# Side-chain changes in a nanobody against a phage tail assembly protein

The site on this Burkholderiaceae phage tail assembly protein posed a mixed chemical problem. Its strands, loops and helices set aromatic and aliphatic side chains beside charged groups and exposed backbone, so a nanobody had to cover nonpolar surface without stranding polar atoms.

Target sequence: MTHSNPDTTPSTDPTATNRQADPFQPFCTLELCLPIEVNGEPVQSLTVRRPTVRDNILAVKAGKAQNMVPAEEDLQLFAGLTGLTPPQLMQLDMADFLALQEIYANFLKRPPKS

Starting nanobody: QVQLVESGGGLVQAGGSLRLSCAASGFTLRNSITHWYRQAPGKEREWVAAIDTGRGSTHYADSVKGRFTISRDNAKNTVYLQMNSLKPEDTAVYYCNVQLMDSDEPGGIYWGQGTQVTVSA

Computed backbone of the complex, before any changes:
């Protein structure tokens, strides 16, 4: 792991990358397998803001209003969580898109009871 | 013209303090996630701290908790890293990175050029 520099350090190996997505951190950084272009510059990592109910409602309303398929609705949600536009996010390799979905799912988990 | 400029680095003795600034021009930092990273010679770049300026949330690497504080000043469009109780192992070039969360500058992700911090024993 490269420490792609997310909110944890221990993570120079591939198995540590998803463990950096602590479900109680306010945001998480995703290292992209393939860079995307943002305003003419290559970007190798994205920070994903912890979702709120507002983020979910806005994405669902957009999907319902425009008869979006699930992938399009996900793009609206992730645009809100990254600050990127849907066209910018459409550049993601599918492996990176699935990793983004996993980060979102991890944010939804409550802490295990001890 | 969009720019992100770090400043405030320098030479300081162990136990001393410095305040780094990350100032933006051409866009506003008020709704962003701003990170500080550092890189010492011969080492990998290391994440240090971050602030979500829209929500007020902060997060710190274990190595700097209790010594470093990240904050912002909206009037000056600047994020700060206050570094106290500095150690020689804090010696590095410090970089800021900004990911904009505003629709006013869609998809803005920017890096600064870095500022050197040197802590002598």

All structures and binding changes were computed, not measured at the bench. Numbering ran sequentially along each chain, without an antibody numbering scheme. Each variant was compared with the parent sequence, the best design up to that point. Substituted residues were always the binder's.

## 1. Positions 33, 52, 59 and 107

Threonine in place of Ile33, glutamate in place of Asp52, asparagine in place of His59 and isoleucine in place of Gly107 amounted to a large predicted loss for binding. No reliable pose emerged. The first three original residues had all touched target Phe27, while Gly107 in CDR3 had made backbone hydrogen bonds to target Asn39 and Gly83. No single substitution could be blamed.

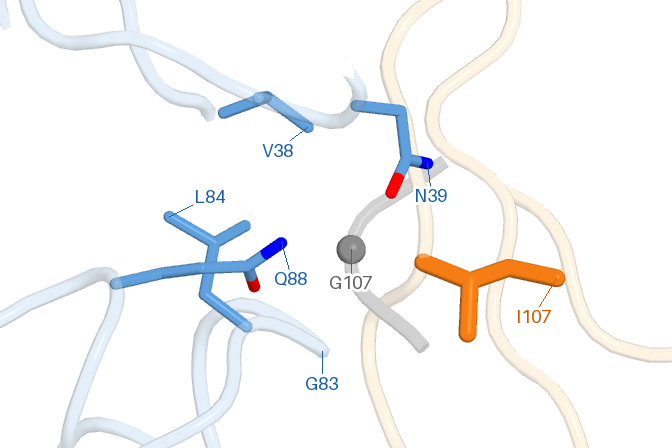
Isoleucine (orange) in place of Gly107 (gray), overlaid on the parent pose near target Asn39 and Gly83 (blue). Only one of the repeated predictions is pictured each time, with dashes for its possible hydrogen bonds; a bond that most other predictions lack is treated as absent in the text.

## 2. Position 31

The variant with threonine in place of Asn31 was predicted to be less able to bind. This CDR1 position lost its hydrogen bond to target Arg49, perhaps because threonine reaches less far. The pose shifted, and binder Asp52 and Arg55 also lost contacts with that arginine.

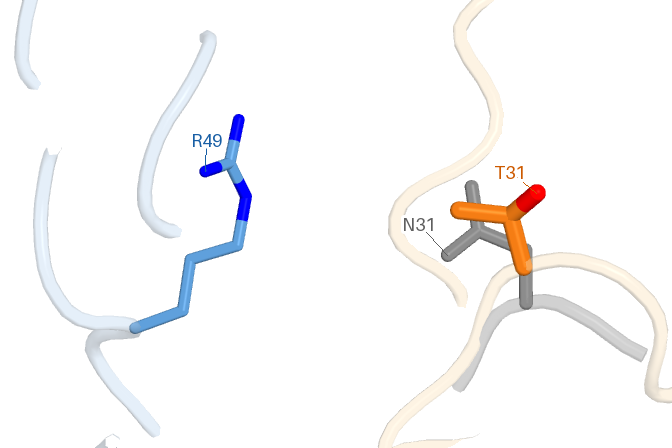
Threonine in place of Asn31, with target Arg49.

## 3. Positions 52 and 106

The computed outcome of tyrosine in place of Asp52 and glutamine in place of Pro106 was a large loss of binding. In CDR2, Tyr52 rested against target Arg49 and hydrogen-bonded to the Pro26 backbone, but the salt bridge to Arg49 was gone. Gln106 only grazed target Asn39 and Thr85, which proline had engaged. New contacts elsewhere in the shifted pose evidently did not compensate.

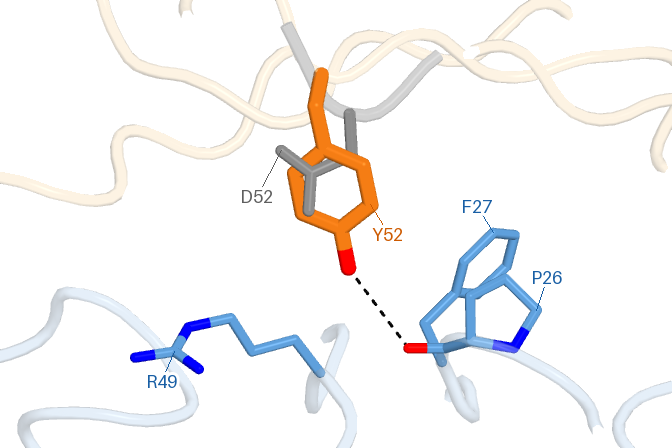
Tyrosine in place of Asp52, with target Pro26, Phe27 and Arg49.

## 4. Position 52

With leucine in place of Asp52, the variant was expected to bind far more weakly than the parent sequence. The model found no convincing arrangement. Leucine resembles aspartate in shape and might have suited target Phe27, but it cannot pair with Arg49, suggesting that the carboxylate mattered.

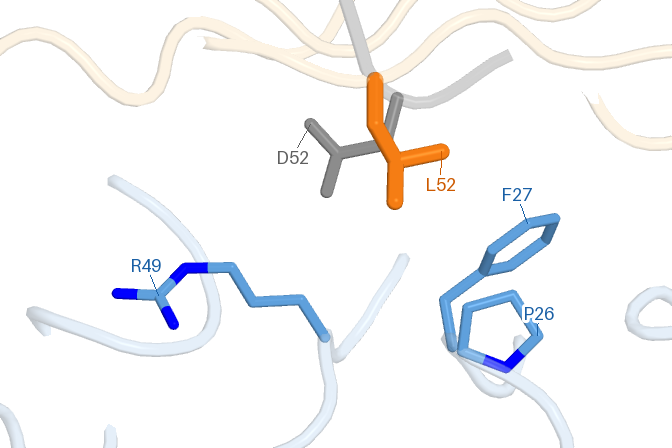
Leucine in place of Asp52, with target Pro26, Phe27 and Arg49.

## 5. Position 109

When phenylalanine was introduced in place of Ile109, predicted binding declined. The ring kept this CDR3 position's contact with target Val43 and added Val38, but the pose moved. Its extra bulk may have disturbed the fit elsewhere.

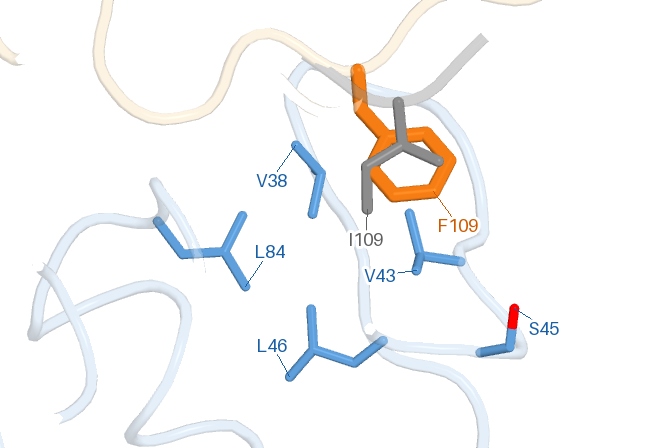
Phenylalanine in place of Ile109, with target Val38 and Val43.

## 6. Positions 55 and 110

Lysine in place of Arg55 with glutamate in place of Tyr110 was, as modelled, a severe loss for binding. The complex could not be placed with confidence. Binder Arg55 in CDR2 had lain against target Arg49 despite their like charges, hydrogen-bonded to the Arg50 backbone and formed a salt bridge with target Asp55. Lysine lacks the flat guanidinium group that probably allowed this combination. Tyr110 had no stable contact, but its replacement could also have contributed.

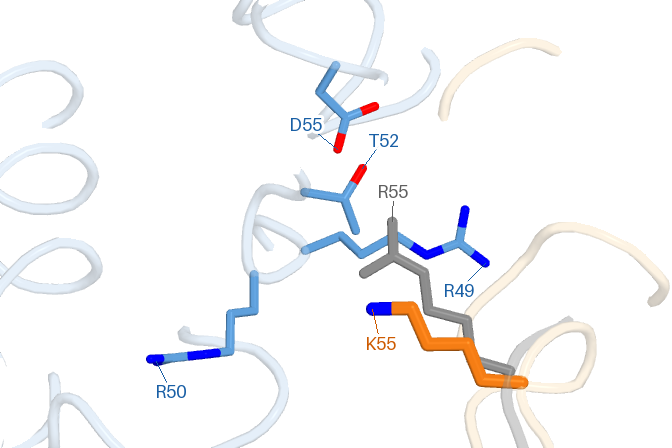
Lysine in place of Arg55, overlaid on the parent pose near target Arg49, Arg50 and Asp55.

## 7. Positions 52 and 109

Tyrosine in place of Asp52 and leucine in place of Ile109 were predicted to leave the binder much less able to bind. No dependable pose remained. Removing the charge that paired with target Arg49 was the likelier cause, although leucine's different branching might also have fitted Val43 poorly.

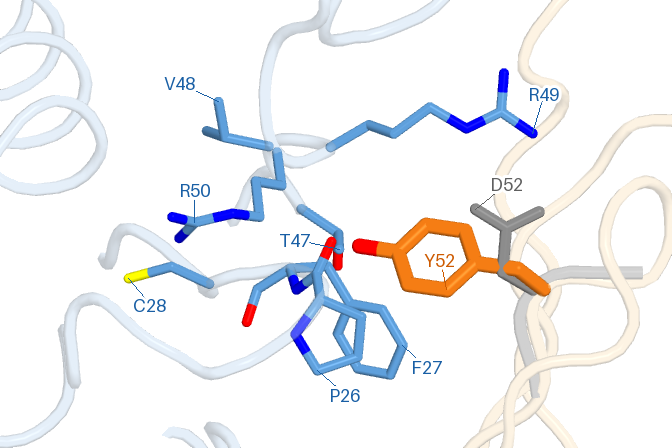
Tyrosine in place of Asp52, overlaid on the parent pose near target Phe27 and Arg49.

## 8. Position 57

The modelled outcome of leucine in place of Ser57 was a gain in binding. Both residues sat against target Pro26, so this CDR2 position acquired no new partner here. A larger nonpolar side chain plausibly covered the proline ring better than a small hydroxyl-bearing one. Leu57 entered the parent sequence.

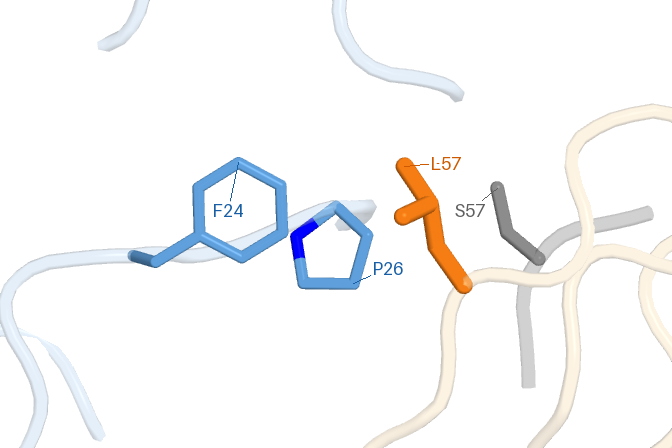
Leucine in place of Ser57, with target Phe24 and Pro26.

## 9. Positions 50 and 55

The variant with phenylalanine in place of Ala50 and lysine in place of Arg55 was expected to bind much more weakly than its parent. Its placement was uncertain. Ala50 in CDR2 had already touched target Phe27, perhaps leaving no room for a ring, and lysine again removed the guanidinium near target Asp55. Either could have been responsible.

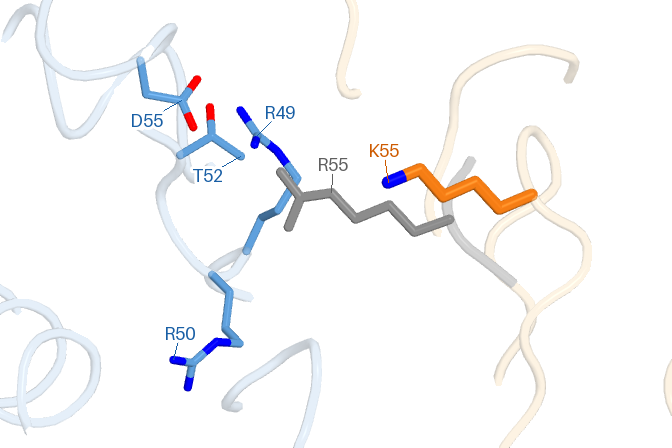
Lysine in place of Arg55, with target Arg49, Arg50 and Asp55.

## 10. Positions 33 and 99

When asparagine went in place of Ile33 and serine in place of Gln99, computed binding fell sharply. No trustworthy pose was found. Ile33 in CDR1 had offered nonpolar surface to target Phe27 and Thr47, and Gln99 in CDR3 had hydrogen-bonded to the backbones of target Thr47 and Thr82. Asparagine was probably too polar, serine too short, or both.

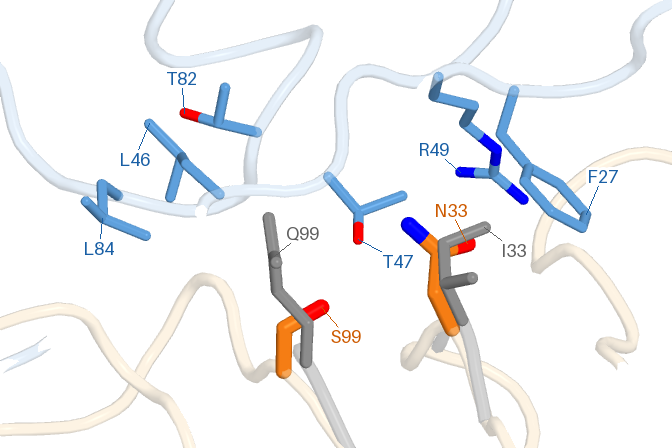
Asparagine in place of Ile33 and serine in place of Gln99, overlaid on the parent pose near target Phe27, Thr47 and Thr82.

## 11. Position 31

I read tyrosine in place of Asn31 as a large predicted loss for binding. The model no longer settled on a pose. Like threonine, tyrosine offered a hydroxyl where an amide had met target Arg49, and its ring may have been too large to position that oxygen usefully.

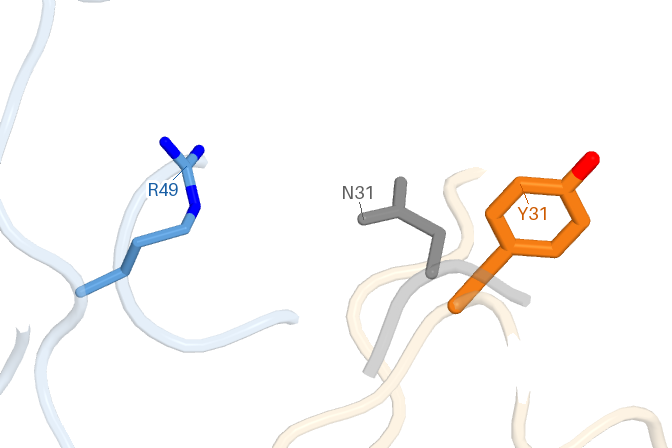
Tyrosine in place of Asn31, with target Arg49.

## 12. Positions 31 and 59

Aspartate in place of Asn31 and asparagine in place of His59 were predicted to make the binder better able to bind. Asp31 turned the hydrogen bond with target Arg49 into a salt bridge at almost unchanged size. Asn59 in CDR2 kept target Phe27, gave up histidine's contacts with Asp22 and Pro26, and hydrogen-bonded to Gln25. Binder Pro106 also recovered its backbone bond to target Asn39. The salt bridge was an attractive explanation, but neither substitution was tested alone. Both were carried forward.

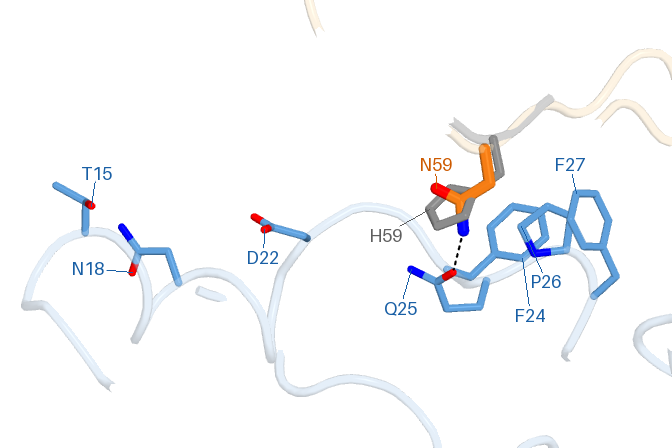
Asparagine in place of His59, with target Asp22, Gln25, Pro26 and Phe27.

## 13. Positions 57, 59, 101 and 109

The predicted outcome of serine in place of Leu57, histidine in place of Asn59, glutamine in place of Met101 and asparagine in place of Ile109 was a steep loss of binding. No credible pose survived. Leu57 had by then covered target Phe24 and Pro26, Met101 in CDR3 had lain against Arg49 and Leu81 through Gly83, and Ile109 had met Val43. Making all three polar probably stripped away useful packing, though individual effects were unresolved.

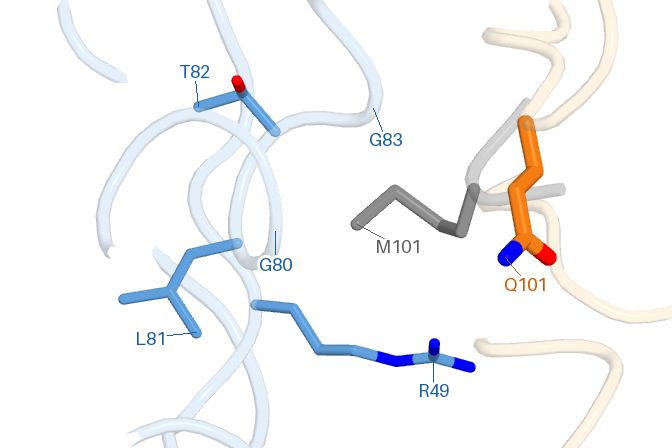
Glutamine in place of Met101, overlaid on the parent pose near target Arg49, Leu81, Thr82 and Gly83.

## 14. Positions 30, 51, 102 and 103

With serine in place of Arg30, valine in place of Ile51, serine in place of Asp102 and lysine in place of Ser103, the variant was expected to bind more strongly than its parent. Position 51 only brushed target Phe27 before and after, the other three had no persistent contacts, and binder Met101 lost its contact with target Leu81. The contacts did not explain the gain. All four substitutions were kept.

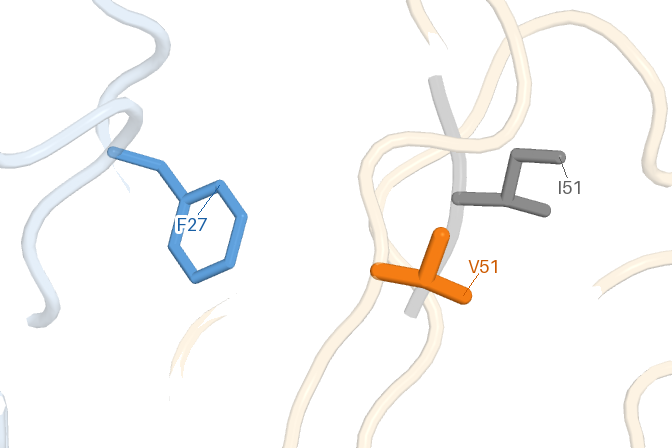
Valine in place of Ile51, with target Phe27.

## 15. Position 54

When alanine was put in place of Gly54, modelled binding held about steady. The pose shifted, but this CDR2 position stayed at the fringe of target Arg49, where a methyl group apparently offered little. The parent sequence retained glycine.

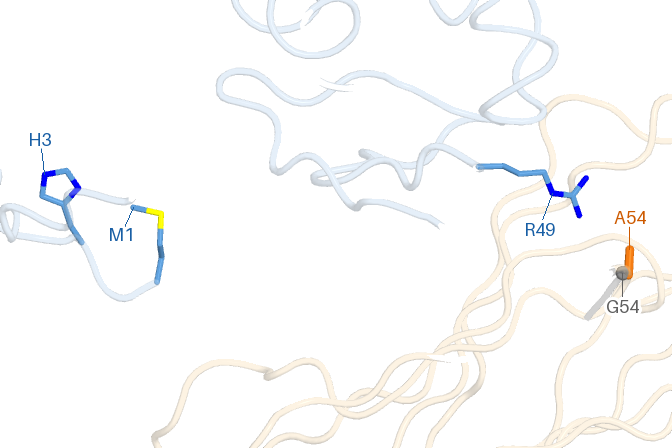
Alanine in place of Gly54, with target Met1, His3 and Arg49.

## 16. Position 52

Tyrosine in place of Asp52, this time alone, was a large computed loss for binding. No well-defined pose formed. Even with binder Asp31 available to pair with target Arg49, position 52 seemed to need its own small, charged side chain beside Arg49 and Phe27.

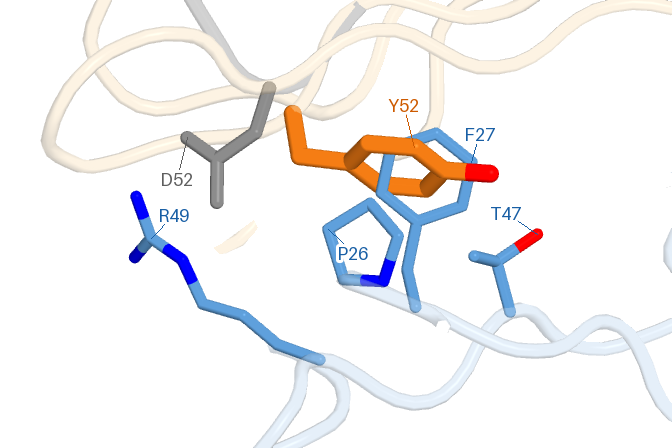
Tyrosine in place of Asp52, overlaid on the parent pose near target Pro26, Phe27 and Arg49.

## 17. Positions 53, 55, 56 and 107

Valine in place of Thr53, lysine in place of Arg55, arginine in place of Gly56 and aspartate in place of Gly107 were predicted to leave the binder far less able to bind. The pose became indeterminate. Thr53 and Gly56 had lacked lasting contacts, whereas Arg55 had reached target Asp55 and Gly107 had bonded to the target's Gly83 backbone. Losing the guanidinium or either glycine's conformational freedom could have mattered.

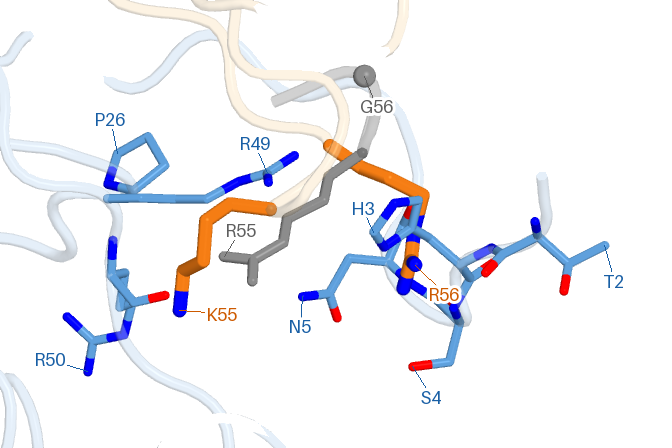
Lysine in place of Arg55 and arginine in place of Gly56, overlaid on the parent pose near target Pro26, Arg49 and Arg50.

## 18. Positions 33 and 109

The computed outcome of arginine in place of Ile33 and leucine in place of Ile109 was a major loss of binding. No reliable complex resulted. Arginine would have brought positive charge to a nonpolar contact with target Phe27 and Thr47, close to Arg49. An altered fit of leucine against target Val43 could not be excluded.

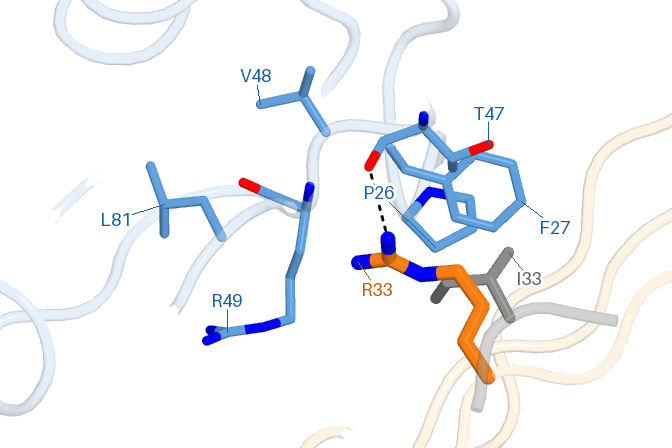
Arginine in place of Ile33, with target Phe27, Thr47 and Arg49.

## The resulting design and the target's preferences

Variant 14 was the best overall, with a confidently modelled interface and far better predicted binding than the starting nanobody. It carried Ser30, Asp31, Val51, Leu57, Asn59, Ser102 and Lys103.

Final sequence: QVQLVESGGGLVQAGGSLRLSCAASGFTLSDSITHWYRQAPGKEREWVAAVDTGRGLTNYADSVKGRFTISRDNAKNTVYLQMNSLKPEDTAVYYCNVQLMSKDEPGGIYWGQGTQVTVSA

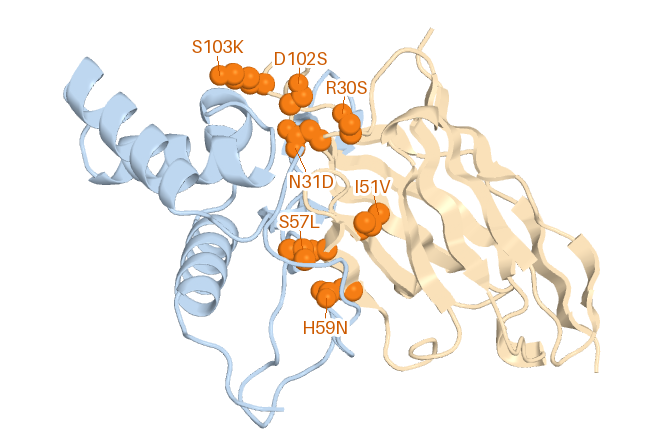
The final complex, with the target pale blue, the binder pale orange and side chains differing from the start as orange spheres.

The predictions favored surrounding target Arg49 with short acidic side chains at binder positions 31 and 52, with Arg55 alongside reaching target Asp55. They favored nonpolar cover for target Phe24, Pro26 and Phe27 from Leu57, Ile33 and a small Ala50, with Asn59 also touching Phe27. Binder His35 and Gln99 supplied hydrogen bonds to target Thr47. In CDR3, the preferred design kept Met101 against target Arg49 and Thr82, the Pro106 and Gly107 backbone bonded to target Asn39 and Gly83, and Ile109 on Val43.

The clearest things to avoid, each predicted to weaken binding on its own, were leucine or tyrosine at 52, threonine or tyrosine at 31, and phenylalanine at 109. Lysine at 55, polar or charged residues at 33 and replacements for Gly107 were also disfavored, though only ever in combination with other substitutions.